# Side-chain replacements in a minibinder against obscurin-like

The target is obscurin-like from Clupeocephala, possibly only a portion of the protein.

Target sequence: MALNRIQLVKGLEDVTLCEKEACTFEVVLSHAYIQGQWSRDGVPLKSRPVCRIATQGKKHTLTLTRVTVADMGVINFKAEGIESSAMLTVTARDIKIVKDLQNASVTERESVTFICEVNWEDVDGKWYKDDSRLRAGDNVKIRCEGKIHSLTYKSVKPEDAGEIRFTAERVSSTATLRVKG

Starting minibinder sequence: GRRRDEDEEDEERRYYYSLAKLFARFRQMSEEELERAMRKYGNYRVRMYLRLLLERKRRQREARALAQ

All structures and binding effects described here come from prediction rather than experiment.

## Helix 3 and the target's strands

The first mutant changes the binder's arginine 27 to phenylalanine and leucine 52 to glutamine. Arg27 only grazes target Thr89, while Leu52 rests on target Val74, Ser85 and Ala86. Computed binding goes down sharply from the parent, meaning the best design so far, which is kept. No reliable complex emerges. A polar amide may suit the Val74 surface poorly, but the two replacements cannot be separated.

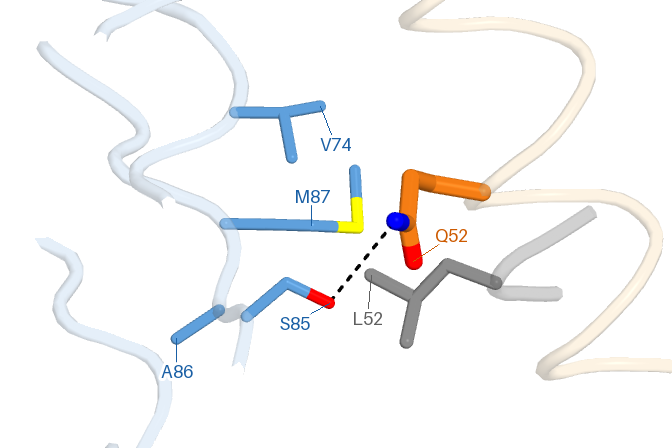
Leucine 52 to glutamine near target Val74, Ser85, Ala86 and Met87, with the old side chain gray, the new one orange and target residues blue. Throughout, dashed lines are the polar contacts of just the one model drawn; the text goes by what most predictions agree on, which may be fewer bonds.

Next comes methionine 48 to isoleucine, at a position lying against target Asp41 and Val74. The replacement is predicted to be advantageous, and this mutant becomes the parent. Ile48 touches the same residues, so the contacts do not explain the gain. A less flexible hydrophobic side chain may cost less to hold in place.

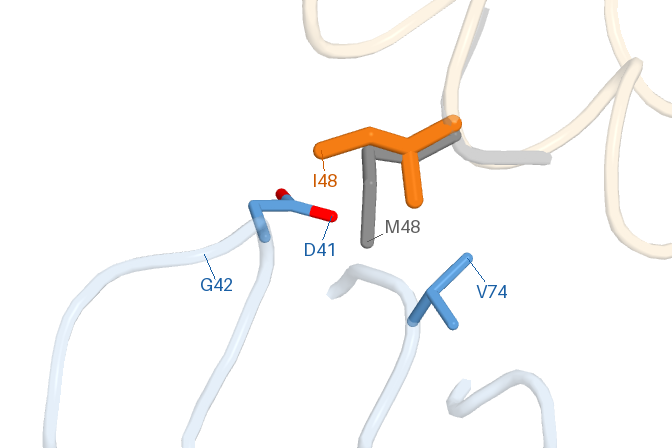
Methionine 48 to isoleucine beside target Asp41, Gly42 and Val74.

Arginine 13 to tyrosine, in helix 1, is paired with leucine 52 to phenylalanine. Arg13 forms a salt bridge with target Glu19 and touches target Val69; Leu52 covers target Val74, Ser85 and Ala86. The mutant underperforms in silico and is set aside. Tyr13 lies against target Arg170, and Phe52 extends to target Met87. Binder Tyr17 leaves target Val69, and binder Tyr49 leaves target Val74. The missing charge pair and lost packing could both contribute.

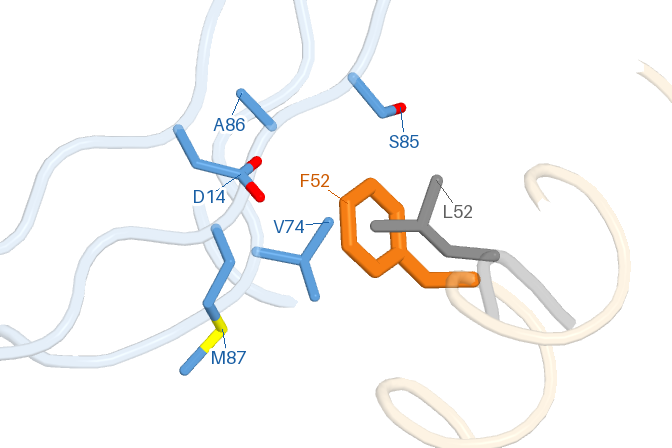
Leucine 52 to phenylalanine with target Asp14, Val74, Ser85, Ala86 and Met87.

Another mutant combines arginine 13 to tyrosine with tyrosine 49 to glycine. In the parent, Arg13 meets target Glu19 and Val69, and Tyr49 sits on target Val74 and Met87. The calculation strongly disfavors the pair, so the parent stays. The binder shifts, placing Tyr13 against target Ala92 and Arg170, while Gly49 hardly reaches its old partners. Binder Leu52 and Leu53 settle on target Met87, but binder Tyr17 loses target Val69 and Ala92, and binder Phe23 loses target Met72. Weakening both helices at once probably lets the binder slide.

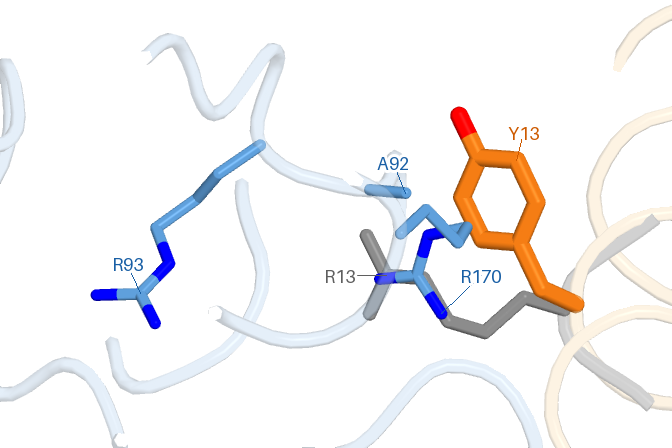
Arginine 13 to tyrosine near target Ala92, Arg93 and Arg170, with the old binder superimposed on the new pose.

Tyrosine 49 to glycine is also tested with tyrosine 17 to lysine. Tyr49 contacts target Val74 and Met87, and Tyr17 contacts target Val69 and Ala92. This combination is predicted to be damaging and is not kept. Lys17 finds no stable partner, and Gly49 makes only marginal contact. Binder Glu6 pairs with target Lys126 and binder Leu52 reaches target Met87, apparently too little to offset the missing rings. Glycine may also loosen helix 3.

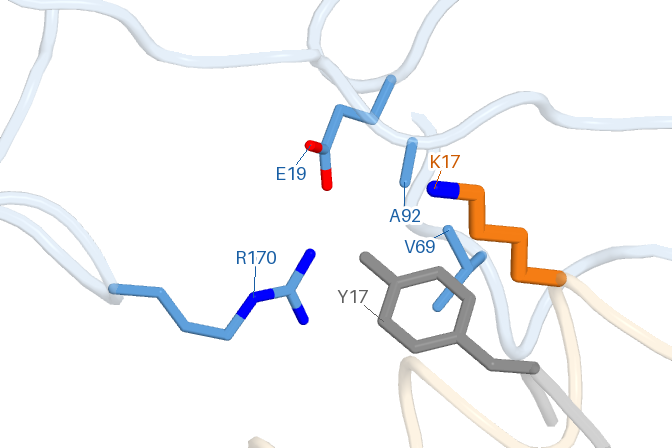
Tyrosine 17 to lysine near target Glu19, Val69, Ala92 and Arg170.

## Helix 1 and its neighbors on helix 3

Arginine 13 to glutamate and leucine 19 to asparagine alter the residue that meets target Glu19 and Val69 and one that leans on target Met72. The mutant falls far below the parent in silico and is dropped. Its position on the target cannot be modelled with confidence. Glutamate would face a like charge, and asparagine is a poor partner for methionine, so either could be responsible.

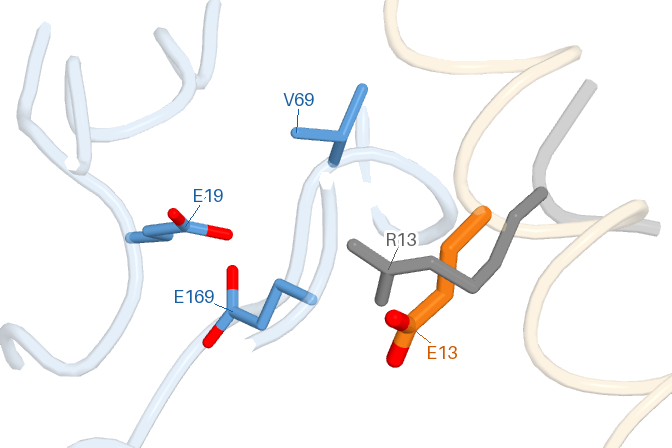
Arginine 13 to glutamate near target Glu19, Val69 and Glu169.

Leucine 52 to phenylalanine is then made alone, again at the contact with target Val74, Ser85 and Ala86. Computed binding goes down, leaving the parent in place. Phe52 keeps those partners and adds target Met87, but binder Tyr49 comes off target Val74. In this background, the larger ring may crowd its neighbor a helical turn away.

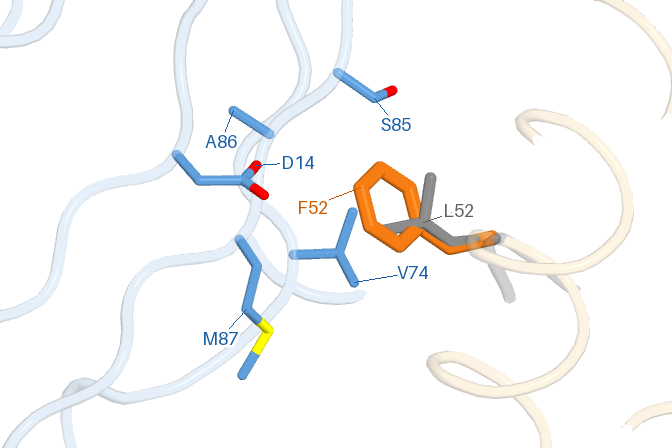
Leucine 52 to phenylalanine, shown against target Val74, Ser85, Ala86, Met87 and Asp14.

The following mutant carries tyrosine 17 to tryptophan and arginine 56 to serine. Tyr17 lies on target Val69 and Ala92, and Arg56 forms a salt bridge with target Asp14. The replacements are predicted to be severely damaging, and neither is retained. No dependable binding arrangement is found. Serine cannot reproduce the charge pair and tryptophan may be too bulky, but their shares are unknown.

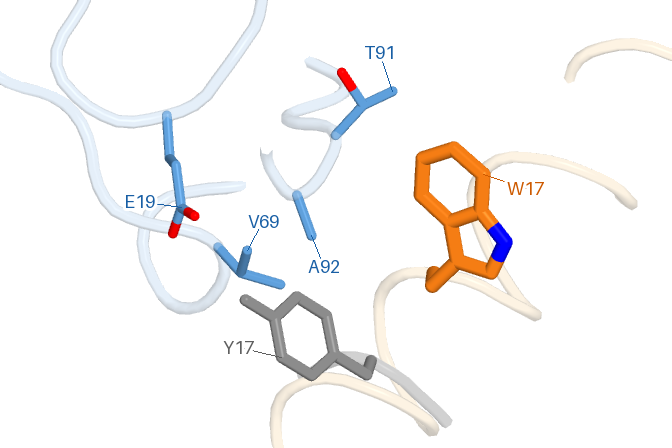
Tyrosine 17 to tryptophan beside target Glu19, Val69, Thr91 and Ala92.

Phenylalanine 23 to tyrosine is combined with leucine 52 to phenylalanine. Phe23 touches target Met72 and Met87, while Leu52 touches target Val74, Ser85 and Ala86. The calculation favors this mutant, which becomes the parent, carrying Tyr23, Ile48 and Phe52. Tyr23 keeps both methionines, Phe52 adds target Met87, and binder Tyr49 again leaves target Val74. Since Phe52 alone lowers computed binding, Tyr23 makes the difference here, though it is not tested without Phe52. The contacts do not reveal what its hydroxyl contributes.

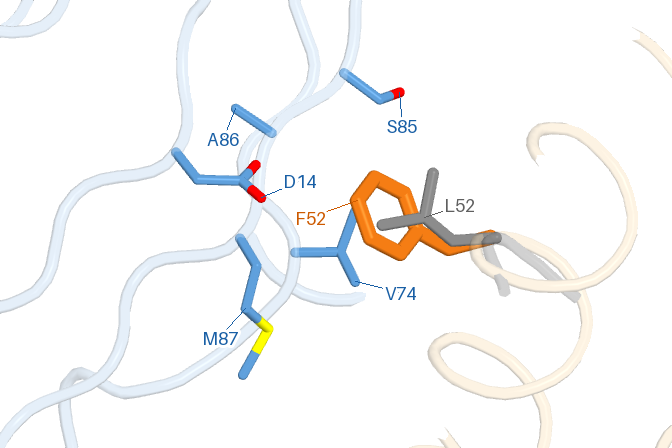
Leucine 52 to phenylalanine among target Asp14, Val74, Ser85, Ala86 and Met87.

Tyrosine 16 to leucine accompanies tyrosine 44 to asparagine. Tyr16 spans target Val69, Ala70 and Met72, whereas Tyr44 only brushes target Asp41. Computed binding drops steeply, and the parent stands. Leu16 keeps target Val69 and Ala70 but not Met72, and Asn44 has no lasting contact. Binder Arg45 gains a hydrogen bond to the backbone of target Ala70, while binder Ile48 loses target Val74. Smaller side chains may leave the interface less well filled, although neither replacement is isolated.

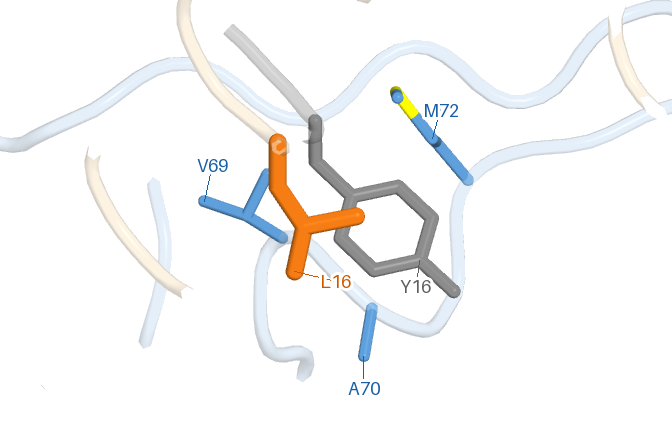
Tyrosine 16 to leucine over target Val69, Ala70 and Met72.

## Charged contacts and the surface around target Met87

Arginine 13 to lysine changes a residue that now pairs with target Glu19 and Glu169 and touches target Val69. The replacement is predicted to be tolerated, with no clear gain, so the parent is retained. Lys13 preserves all these contacts, although binder Arg45 no longer packs against target Asp41. The site seems to need a long, positive side chain rather than arginine specifically.

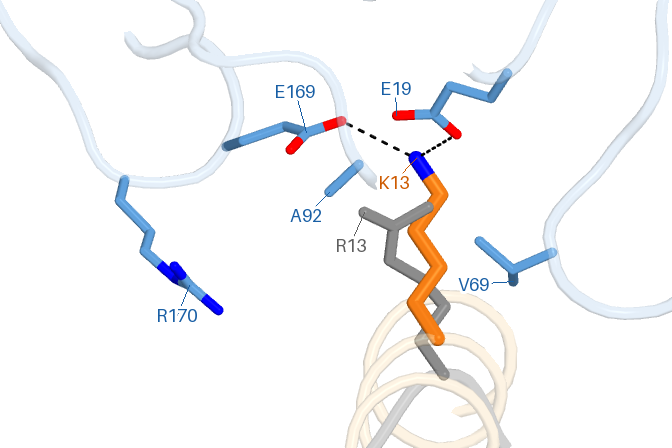
Arginine 13 to lysine with target Glu19, Val69, Ala92, Glu169 and Arg170.

Phenylalanine 52 to asparagine concerns the ring covering target Val74, Ser85, Ala86 and Met87. This mutant underperforms the parent in silico and is discarded. Asn52 reaches only target Val74. Binder Leu53 moves onto target Met87 as binder Tyr23 leaves it. A short polar side chain probably covers too little of this largely nonpolar surface.

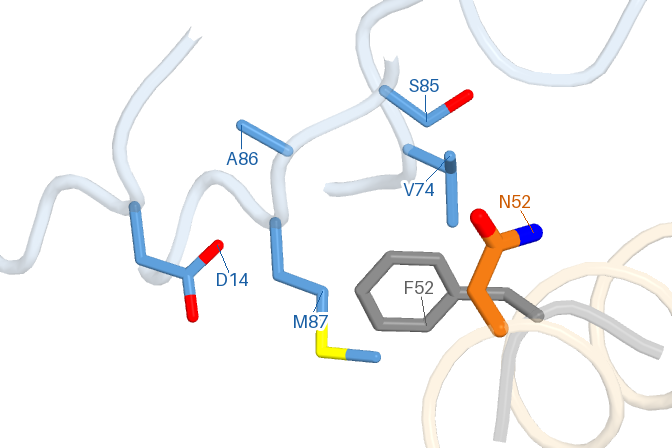
Phenylalanine 52 to asparagine near target Asp14, Val74, Ser85, Ala86 and Met87.

Arginine 56 to isoleucine replaces the salt-bridge partner of target Asp14. The calculation heavily disfavors it, and Arg56 stays. No trustworthy complex is obtained. As this is the only change, and the earlier mutant with Ser56 fares similarly, the charge pair likely helps anchor helix 3.

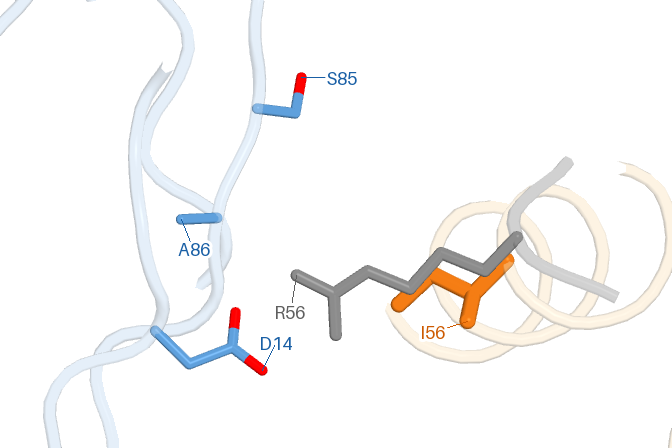
Arginine 56 to isoleucine near target Asp14, Ser85 and Ala86.

Arginine 13 to lysine returns alongside tyrosine 23 to tryptophan. Arg13 contacts target Glu19, Glu169 and Val69, and Tyr23 contacts target Met72 and Met87. Computed binding is essentially unchanged, and the parent remains. Lys13 keeps target Glu19 and Val69 but not Glu169. Trp23 holds target Met87 and trades Met72 for packing and a hydrogen bond with Thr89. Binder Tyr49 gains target Met72 and Gly73, while binder Phe52 loses target Met87 and binder Arg45 stops packing against target Asp41. These exchanges appear to cancel.

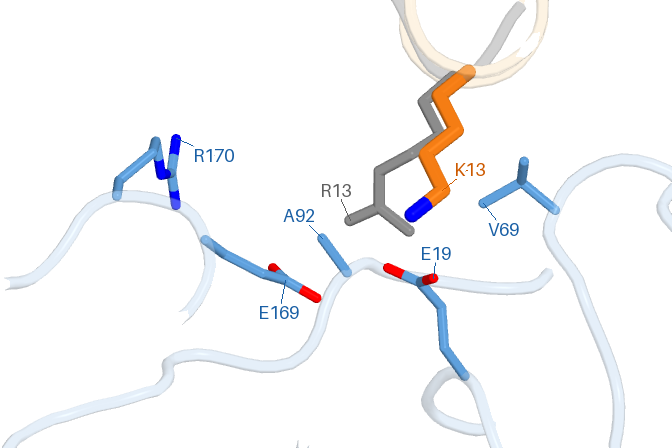
Arginine 13 to lysine facing target Glu19, Val69, Ala92, Glu169 and Arg170.

## The region around target Val69 and Met72

Glutamate 6 to tryptophan is made with tyrosine 16 to aspartate. Glu6 pairs with target Lys126, and Tyr16 lies across target Val69, Ala70 and Met72. The mutant is disfavored by the calculation and is not carried forward. Trp6 has no persistent partner, and Asp16 retains only target Val69 and Ala70. The binder repositions: its Asp7 and Asp10 take over target Lys126, and its Tyr17 meets target Arg170. Binder Arg13 loses target Glu19, and binder Tyr23 loses target Met87. A carboxylate on a nonpolar patch may drive the shift, though Trp6 could contribute.

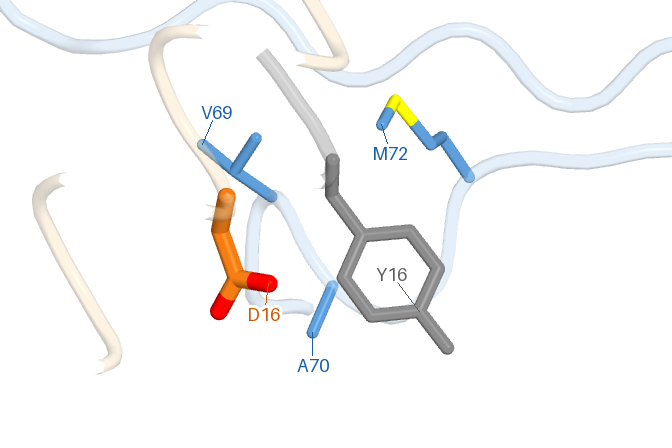
Tyrosine 16 to aspartate beside target Val69, Ala70 and Met72.

Arginine 27 to methionine is joined by arginine 45 to lysine. Arg27 has no consistent target contact, while Arg45 both packs against target Asp41 and forms a salt bridge with it. The mutant outperforms the parent in silico and succeeds it. Met27 also stays off the target, and Lys45 keeps only the salt bridge. Binder Tyr49 picks up target Met72 as binder Tyr16 and Tyr23 release it. These contacts offer no clear reason for the gain, and neither replacement can be credited alone.

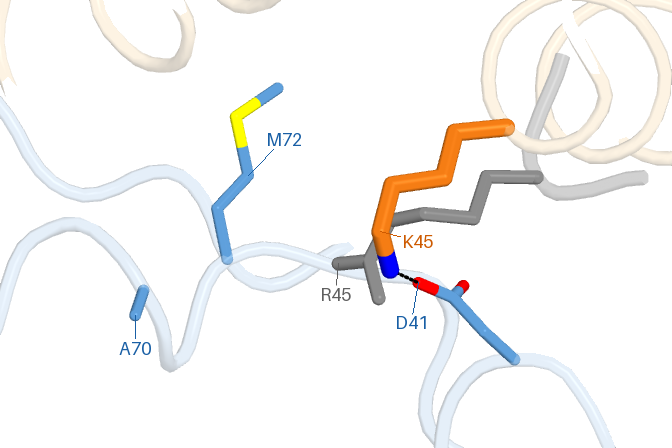
Arginine 45 to lysine near target Asp41, Ala70 and Met72.

Arginine 3 to leucine is tested together with arginine 13 to tyrosine. Arg3 sits in a loop without a regular target partner; Arg13 meets target Glu19 and Val69. The pair is predicted to be highly damaging, so the parent is kept. Leu3 remains unengaged, and Tyr13 turns to target Ala92 and Arg170. Binder Glu6 packs and hydrogen-bonds with target Tyr128, and binder Glu9 pairs with target Lys126. However, binder Tyr17 loses target Val69 and its hydrogen bond to target Glu19, and binder Tyr49 loses target Met72. The missing positive charge at 13 is a likely cause, given that lysine is tolerated there.

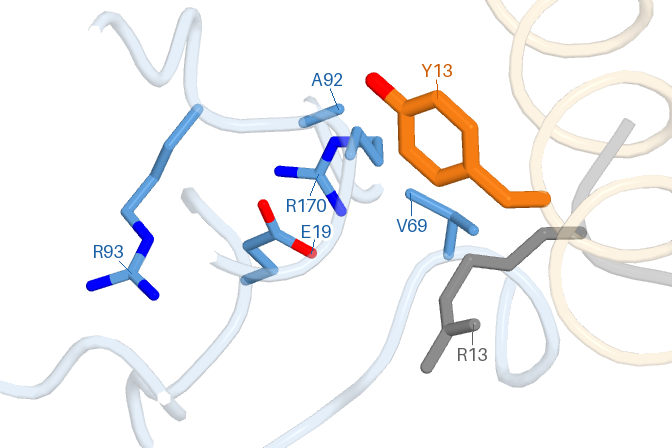
Arginine 13 to tyrosine with target Glu19, Val69, Ala92, Arg93 and Arg170.

Leucine 19 to phenylalanine enlarges a side chain resting on target Met72. Computed binding goes down markedly, and Leu19 is retained. Phe19 scarcely meets the methionine, binder Tyr23 regains it, and binder Tyr17 loses its hydrogen bond to target Glu19. The ring probably fits this space poorly and disturbs the seating of helix 1.

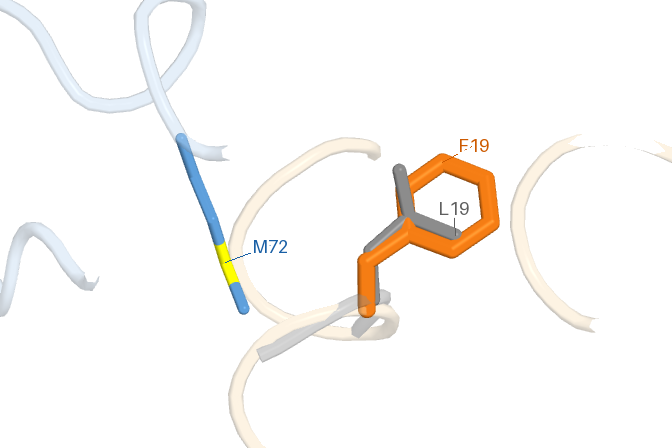
Leucine 19 to phenylalanine next to target Met72.

## The resulting interface

The best design carries Tyr23, Met27, Lys45, Ile48 and Phe52. It far outperforms the starting binder in silico, and its interface is predicted with confidence.

Final sequence: GRRRDEDEEDEERRYYYSLAKLYARFMQMSEEELERAMRKYGNYKVRIYLRFLLERKRRQREARALAQ

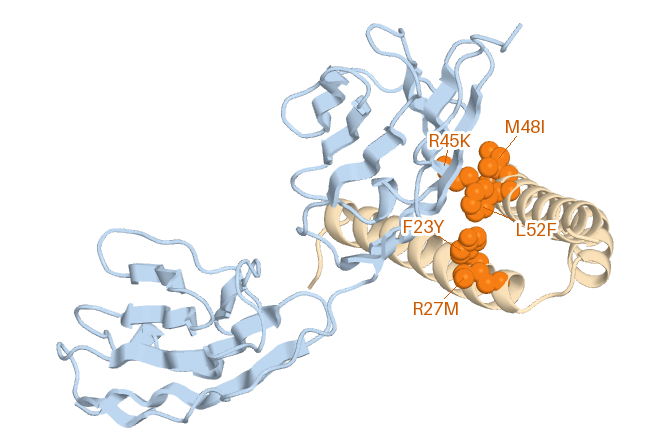
The whole final complex, with the target pale blue, the binder pale orange and side chains that differ from the start as orange spheres.

The predictions favor a closely fitted nonpolar center over target Met72, Val74 and Met87. On binder helix 3, they prefer isoleucine to methionine at 48 and retain Tyr49. Position 52 suits a hydrophobic residue, with phenylalanine favored only in company with Tyr23. On helix 1, Leu19 and Ala20 meet target Met72, while position 23 takes tyrosine, or apparently tryptophan, against target Met87. Binder Tyr16 and Tyr17 cover target Val69 and its surroundings, although their replacements are tested only alongside others.

Around this center, the calculations favor positive side chains facing the target's acids: arginine or lysine at 13 for Glu19, lysine at 45 for Asp41 (adopted together with Met27), and arginine at 56 for Asp14. Binder Glu6 pairs with target Lys126, but neighboring acids can take over that contact.

The predictions argue against removing the positive charge at 13 or 56, placing phenylalanine at 19, or putting a small polar residue at 52. With less certainty, they also disfavor glycine at 49 and the loss of tyrosine at 16 or 17.